The target was a toxin-antitoxin system YwqK family antitoxin from Myxococcia, or possibly one domain of it: MARWLSLLALAALIGCDKDCPPGTTLFKGRDKLVGRHVEVCARNGSIGRHGLYKEFYDSAGKHLARKGEYKEDQPFGLFVTYDAKGKVDAVECFDATGKRVWKDGKAKDETAGGRACL

The starting binder was a nanobody, numbered sequentially along its chain: DVQLVESGGGSVQAGGSLRLSCAASGKTSSLAAMGWFRQAPGKEREGVAAGSRYNIIVYYADSVKGRFTVSLDNAENTVYLQMNSLKPEDTALYYCAALKRRTGNLDSASSYNYWGQGTQVTVSS

Structure prediction before any mutation:
């Protein structure tokens, strides 16, 4: 009983897709190069992306198209792509140097079936 | 190998607006960000506003947030500063600056590789 409530509290806290890491700031707006509404964290006072990244199909930010994370302006870890219905469409893995090390274009969930990334 | 030329400075009364422009020429494809610094008499040069050429990331000094807007036109290699609700404290020589490093600090003058000659903004009470 109490343990599952603690996990729900952790899940709510970990639902920090709206949070940027300490020392970073969240930016929202239409990115002209991507052609979509984005939300991106960057280091304070810098153009270096660091932390959360999201793209949306719509300008209101309700229909997620892609999400992932940047470290020092390099993609890092899993990037997940969604179709217009909100289902996972693809997952990509980026290593610590920002190089894509694999892509699952038939992924069914955000972890690509638990496939190791890092 | 990059030249920056500012324009749009002038004198206005408090509460007024001005729009500064800065055109870059030369090897502009190397630039990652452009922005504005200002220097009032007897003061150190301070960062005002700057923006990335690659993404939506921008910087504003606290003293200008909500009043100033920086924007970039990459096709014209031009950065703009829309200055609204001007105050006498905004009186300064405004410099355009550009930097090459994609992880450079927008608020630090030492990060910028190229500088304009400056354009005067004077706000009278």
């Amino acid at each position: 009983m109490a343990r599952w409530l603690s996990l729900l509290a952790l899940a709510a806290l970990i639902g920090c897709d709206k949070d940027c890491p300490p020392g970073t700031t969240l930016f929202k707006g239409r990115d002209k190069l991507v052609g979509r509404h984005v939300e991106v964290c960057a280091r304070n006072g810098s153009i270096g992306r660091h932390g959360l990244y999201k793209e949306f199909y719509d300008s209101a930010g309700k229909h997620l198209a892609r999400k992932g994370e940047y470290k020092e302006d390099q993609p890092f870890g899993l990037f997940v792509t969604y179709d217009a219905k909100g289902k996972v469409d693809a997952v990509e893995c980026f290593d610590a140097t920002g190089k894509r090390v694999w892509k699952d274009g038939k992924a069914k969930d955000e972890t690509a079936g638990g496939r190791a990334c890092l | 190998d990059v030249q920056l030329v500012e324009s749009g400075g002038g004198s206005v009364q408090a509460g007024g607006s001005l729009r500064l422009s800065c055109a870059a020429s030369g090897k502009t494809s190397s630039l990652a960000a452009m922005g504005w610094f200002r220097q009032a008499p007897g003061k150190e040069r301070e960062g005002v506003a700057a923006g990335s050429r690659y993404n939506i990331i921008v910087y504003y000094a606290d003293s200008v947030k909500g009043r100033f807007t920086v924007s970039l036109d990459n096709a014209e290699n031009t950065v703009y500063l829309q200055m609204n609700s001007l105050k006498p404290e905004d009186t300064a020589l405004y410099y355009c600056a550009a930097l090459k490093r994609r992880t450079g600090n927008l608020d630090s003058a030492s990060s910028y590789n190229y500088w304009g000659q400056g354009t005067q903004v004077t706000v009278s009470s």

Nothing was measured at the bench; every structure and outcome here was predicted by computation.

With the binder's isoleucine 56 changed to phenylalanine and arginine 102 to valine, predicted binding came out far weaker than for the starting design, which remained the reference. Ile56, in CDR2, had rested against the target's strand residues Phe27, Lys28, Gly29, Asp31, Val38 and Val40, while Arg102, in CDR3, had only grazed the target. The candidate could not be placed reliably. A phenyl ring may have been too bulky for that surface, but either substitution could have been responsible.

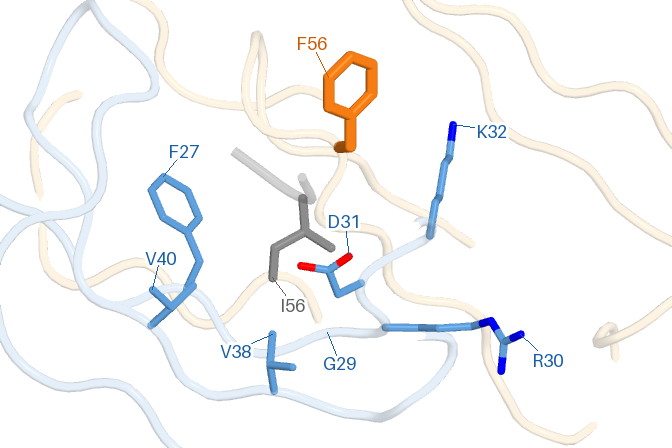
Isoleucine 56 to phenylalanine, with the old side chain in gray, the new in orange, and target residues including Phe27, Val38 and Val40 in blue. Only one of the repeated predictions is pictured each time, with dashes for its possible hydrogen bonds; a bond that most other predictions lack is treated as absent in the text.

The binder was next modified by changing asparagine 105 to lysine, and its predicted affinity rose, making this the new reference. Asn105, in CDR3, had brushed Gly45 and Ser46 of a target loop, and lysine extended that light contact to Asn44. A long, flexible chain ending in an amino group may have suited this polar edge, though no firm interaction explained the gain.

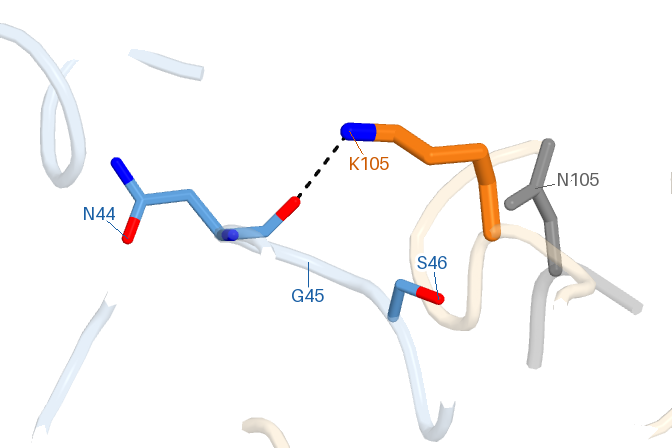
Asparagine 105 to lysine, beside the target's Asn44, Gly45 and Ser46.

According to the model, alanine 32 to phenylalanine together with lysine 105 to arginine likely diminished binding, and the reference stood. Arg105 hydrogen-bonded to the backbone of the target's Asn44 and, along with the binder's Asp107, leaned on target Gly45. However, Phe32 in CDR1 lost alanine's faint contact with target Ile47, the binder's Ala33 and Ser52 stopped packing there, and its Ile56 left target Asp31. These losses apparently outweighed the new bond.

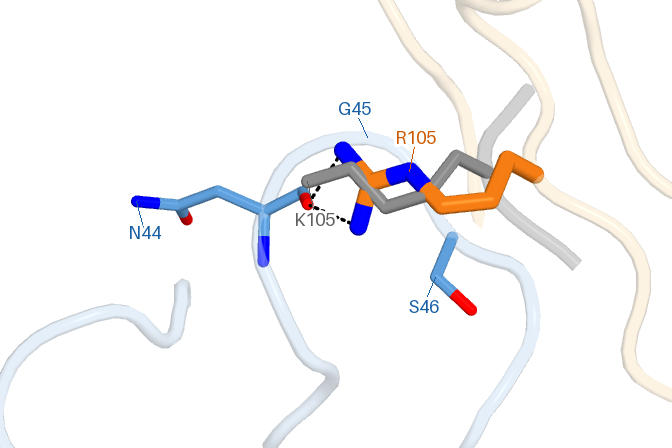
Lysine 105 to arginine, beside the target's Asn44, Gly45 and Ser46.

With isoleucine 57 changed to leucine and tyrosine 59 to arginine, computed binding came out far weaker than for the reference, and neither was kept. In CDR2, Ile57 had nestled among the target's nonpolar Phe27, Ala42 and Ile47, whereas Tyr59 had made no consistent contact. No trustworthy complex emerged. Leucine is about as hydrophobic as isoleucine but branches farther from the backbone, so shape may have mattered, although the arginine could also have contributed.

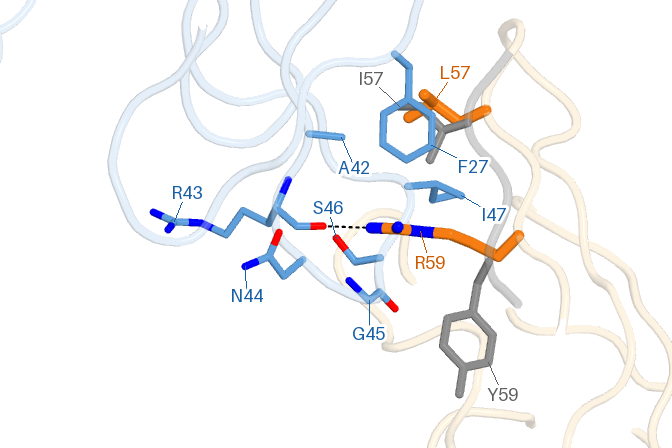
Isoleucine 57 to leucine and tyrosine 59 to arginine, near the target's Phe27, Ala42 and Ile47.

The next modification was asparagine 55 to tryptophan, and modelled affinity fell steeply, leaving the reference unchanged. Asn55, also in CDR2, had lightly touched the target's Asp31, Ile47 and Arg49, and the candidate found no dependable binding position. A large indole ring probably fitted poorly where a small polar group had sat near two charged residues.

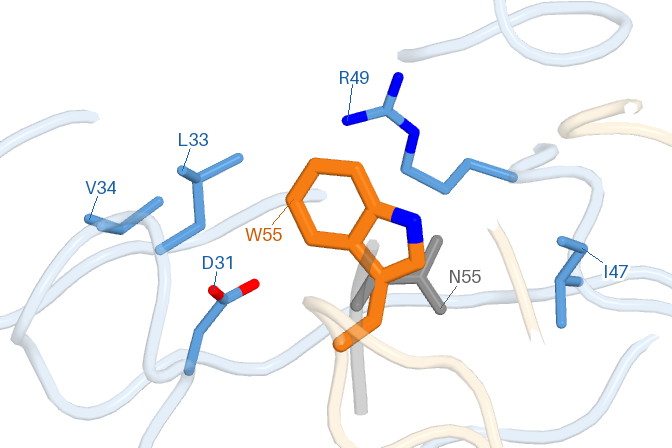
Asparagine 55 to tryptophan, near the target's Asp31, Leu33, Ile47 and Arg49.

From what the model said, alanine 32 to lysine likely had no effect on binding, so it was not adopted. Both side chains only skimmed the target's Ile47. The binder's Tyr54 gained packing against that residue and a hydrogen bond to target Asp73, without a net benefit. Position 32 seemed peripheral enough to tolerate a flexible, charged side chain.

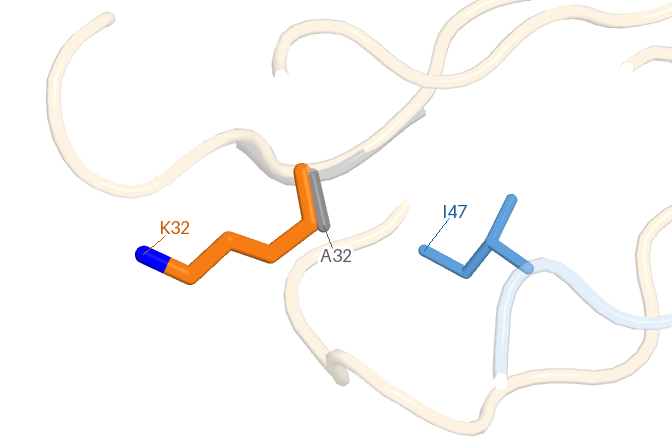
Alanine 32 to lysine, beside the target's Ile47.

With isoleucine 56 changed to leucine and aspartate 107 to serine, predicted binding came out much weaker than for the reference, which was retained. Ile56 had covered the patch around the target's Phe27, Val38 and Val40, while Asp107 had scarcely reached target Gly45. The candidate's placement was uncertain. The more extensive contacts at position 56 made its altered branching the likelier cause, though this was not tested alone.

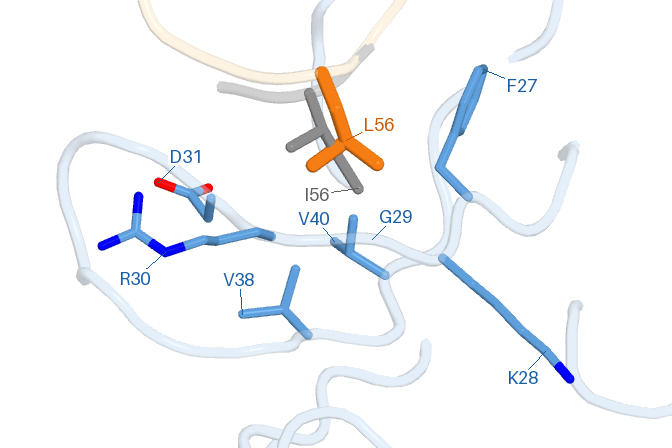
Isoleucine 56 to leucine, near the target's Phe27, Asp31, Val38 and Val40.

The binder was then altered through lysine 105 to proline, and its expected affinity fell, so lysine stayed. Of the three target loop residues that lysine had brushed, proline reached only Gly45. The binder's neighbouring Gly104 also lost a backbone hydrogen bond with target Ile47. Proline's ring restricts the main chain and may have disturbed the alignment of the two loops.

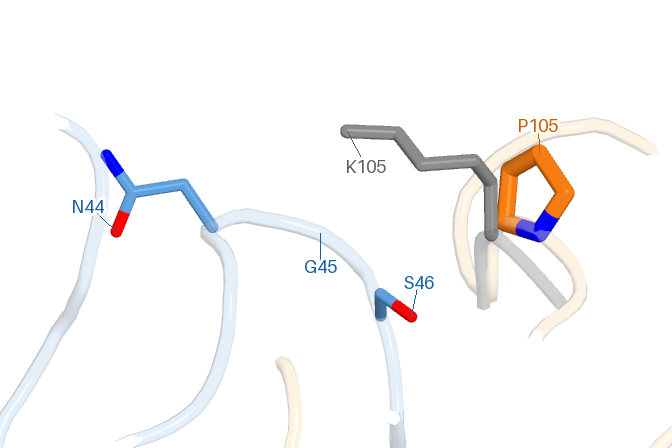
Lysine 105 to proline, beside the target's Asn44, Gly45 and Ser46.

By the model's account, isoleucine 57 to methionine likely diminished binding greatly, and the reference held. Methionine kept isoleucine's contacts with the target's Phe27, Ala42 and Ile47 and added Val40, so the contacts alone did not explain the loss. Perhaps a flexible, unbranched chain held this nonpolar patch less firmly than one branched at the beta carbon, next to the backbone.

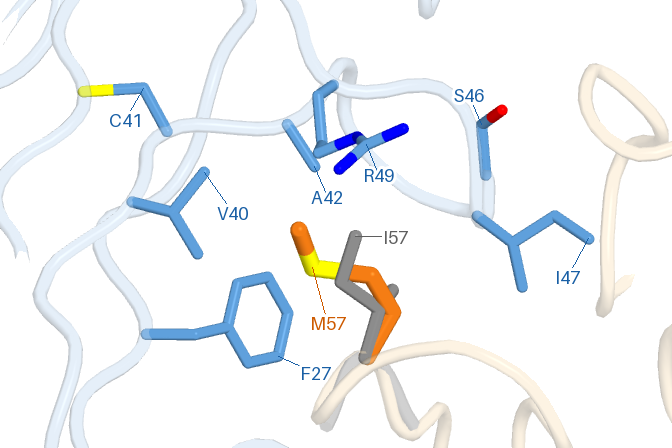
Isoleucine 57 to methionine, among the target's Phe27, Val40, Ala42 and Ile47.

With isoleucine 57 changed to threonine and arginine 102 to lysine, modelled binding came out far weaker, and both were dropped. In the reference, Arg102 formed a salt bridge with the target's Asp73, close to the like charge of target Arg49. The candidate had no reliable pose. Threonine kept the beta branch but would have brought a hydroxyl into Ile57's nonpolar patch, and the shorter lysine might have bridged less well.

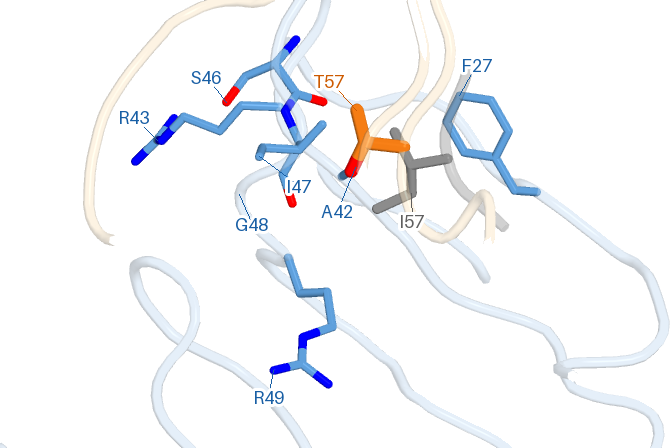
Isoleucine 57 to threonine, overlaid on the reference pose near the target's Phe27, Ala42 and Ile47.

Another candidate was made through asparagine 55 to serine and leucine 106 to aspartate, and predicted affinity fell sharply, so the reference remained. Asn55 had made only glancing contacts, but Leu106 had lain along the target's Gly45, Ser46 and Ile47, sharing a backbone hydrogen bond with Gly45. No convincing complex formed. Replacing that hydrocarbon with a carboxylate, which is costly to remove from water, was a plausible cause, though serine's part was unknown.

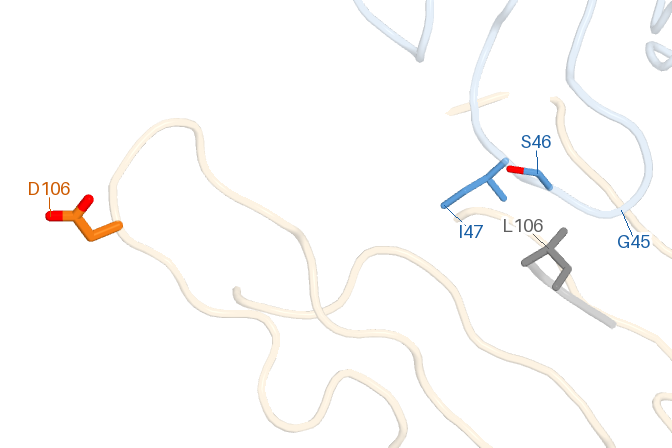
Leucine 106 to aspartate, overlaid on the reference pose beside the target's Gly45, Ser46 and Ile47.

The model indicated that tyrosine 54 to serine with isoleucine 56 to valine likely enhanced binding, and this candidate became the reference. Tyr54 had leaned on the target's Leu33; Ser54 instead met Asp31 and formed a backbone hydrogen bond with Lys32. Val56 still covered target Phe27, Gly29, Asp31 and Val38, while the binder's Ile57 took over the contact with Val40. The binder's Arg53 and Asn55 also gained packing against target Leu33 and Lys32, respectively. The smaller side chains may have let CDR2 settle closer, but neither could be credited alone.

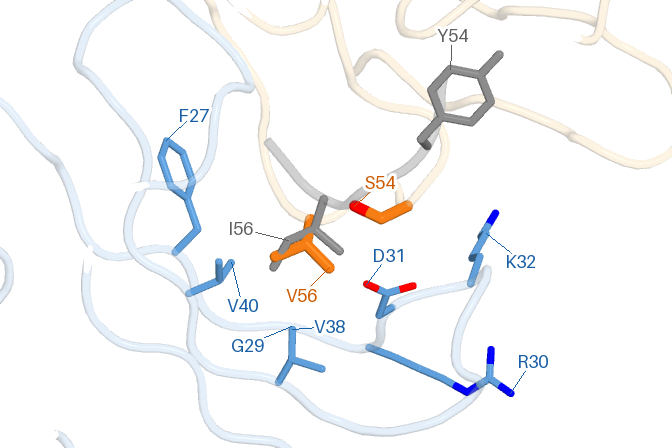
Tyrosine 54 to serine and isoleucine 56 to valine, near the target's Phe27, Asp31, Lys32 and Val38.

With valine 56 changed to proline and isoleucine 57 to leucine, computed binding came out far weaker than for the reference, and neither was adopted. The original pair had together covered the target's Phe27, Gly29, Asp31, Val38, Val40, Ala42 and Ile47, and without them the binder could not be positioned with confidence. Proline may have distorted the CDR2 backbone, and leucine again removed the beta branch at position 57.

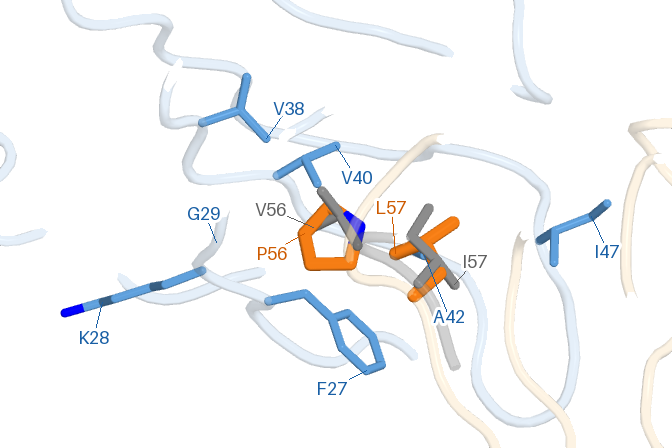
Valine 56 to proline and isoleucine 57 to leucine, near the target's Phe27, Val38, Val40 and Ile47.

The binder was next modified through leucine 31 to isoleucine and serine 111 to aspartate, and its predicted affinity rose, so both were carried into the reference. Neither position, in CDR1 and CDR3 respectively, touched the target consistently before or after. The contacts offered no explanation, although an indirect effect on loop shape was possible.

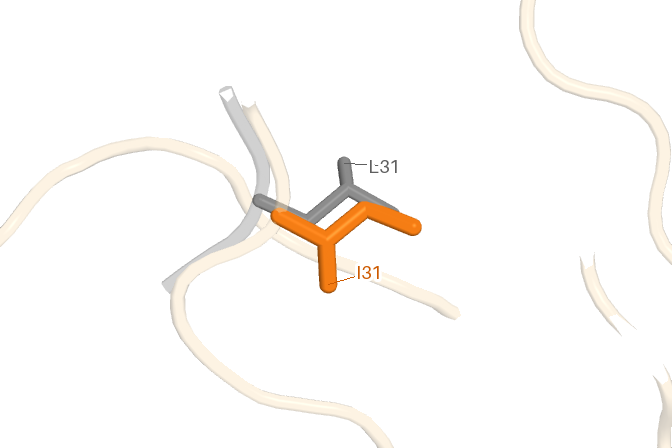
Leucine 31 to isoleucine, with no target residue near enough to be drawn.

According to the model, lysine 105 to leucine likely diminished binding greatly, and the reference kept its lysine. Leucine packed against the target's Ser46, whereas lysine had skimmed Asn44, Gly45 and Ser46, and the binder's Asn74 gained a contact with target Leu33. These contacts did not account for the loss, but a purely nonpolar side chain may have been ill suited to this polar edge.

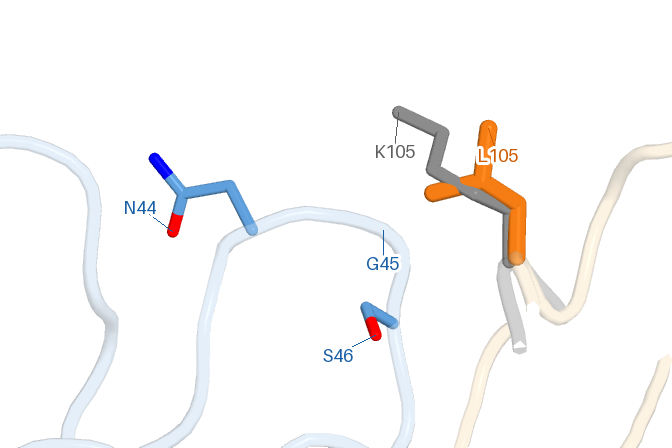
Lysine 105 to leucine, beside the target's Asn44, Gly45 and Ser46.

With alanine 33 changed to tyrosine, modelled binding came out much weaker than for the reference, so alanine stayed. Both side chains at this CDR1 position rested against the target's Ile47. In CDR3, Arg102 gained a backbone hydrogen bond with target Gly48, while Thr103 lost its packing there. The much larger side chain may have crowded the space around Ile47 and shifted CDR3.

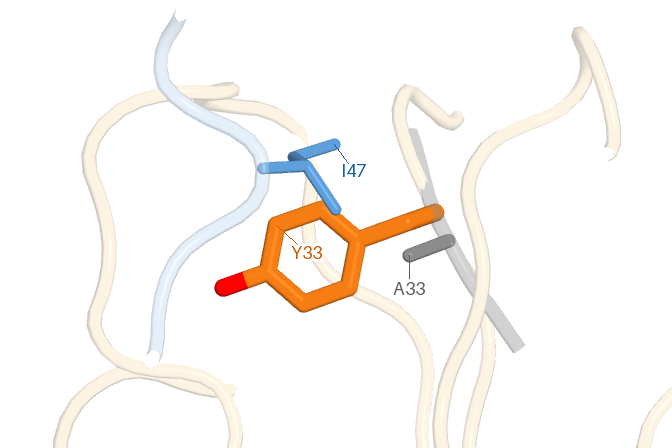
Alanine 33 to tyrosine, beside the target's Ile47.

The best design overall, predicted to bind far more strongly than the start, combined asparagine 105 to lysine, tyrosine 54 to serine, isoleucine 56 to valine, leucine 31 to isoleucine and serine 111 to aspartate.

Its sequence was: DVQLVESGGGSVQAGGSLRLSCAASGKTSSIAAMGWFRQAPGKEREGVAAGSRSNVIVYYADSVKGRFTVSLDNAENTVYLQMNSLKPEDTALYYCAALKRRTGKLDSASDYNYWGQGTQVTVSS

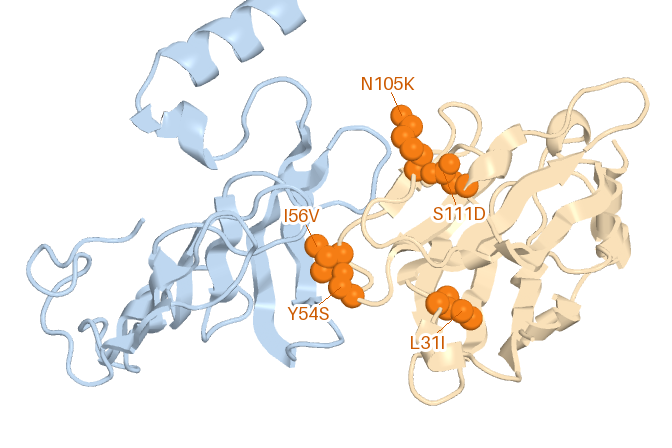
The whole final complex, with the target in pale blue, the binder in pale orange, and side chains that differ from the start as orange spheres.

Against this target, the predictions favored an interface carried by CDR2 and CDR3. Binder positions 56 and 57 covered the nonpolar surface around the target's Phe27, Val38, Val40, Ala42 and Ile47, and did best with hydrophobic, beta-branched side chains: valine or isoleucine at 56 and isoleucine at 57. A small serine at 54, introduced together with Val56, allowed a backbone hydrogen bond with target Lys32, flanked by packing from the binder's Arg53 and Asn55. The binder's small Ala33 and Ser52 sat against target Ile47. In CDR3, Arg102 supplied a positive charge for target Asp73, while Thr103, Gly104 and the hydrophobic Leu106 made backbone hydrogen bonds along the target loop from Gly45 to Ile47. Lysine was the best residue tried at 105.

The predictions argued most directly against large aromatics at binder positions 33 and 55, methionine at 57, and proline or leucine at 105. Phenylalanine, leucine or proline at 56, leucine or threonine at 57, replacement of Arg102 and a negative charge at 106 also looked unfavorable, although each was tried only alongside another substitution.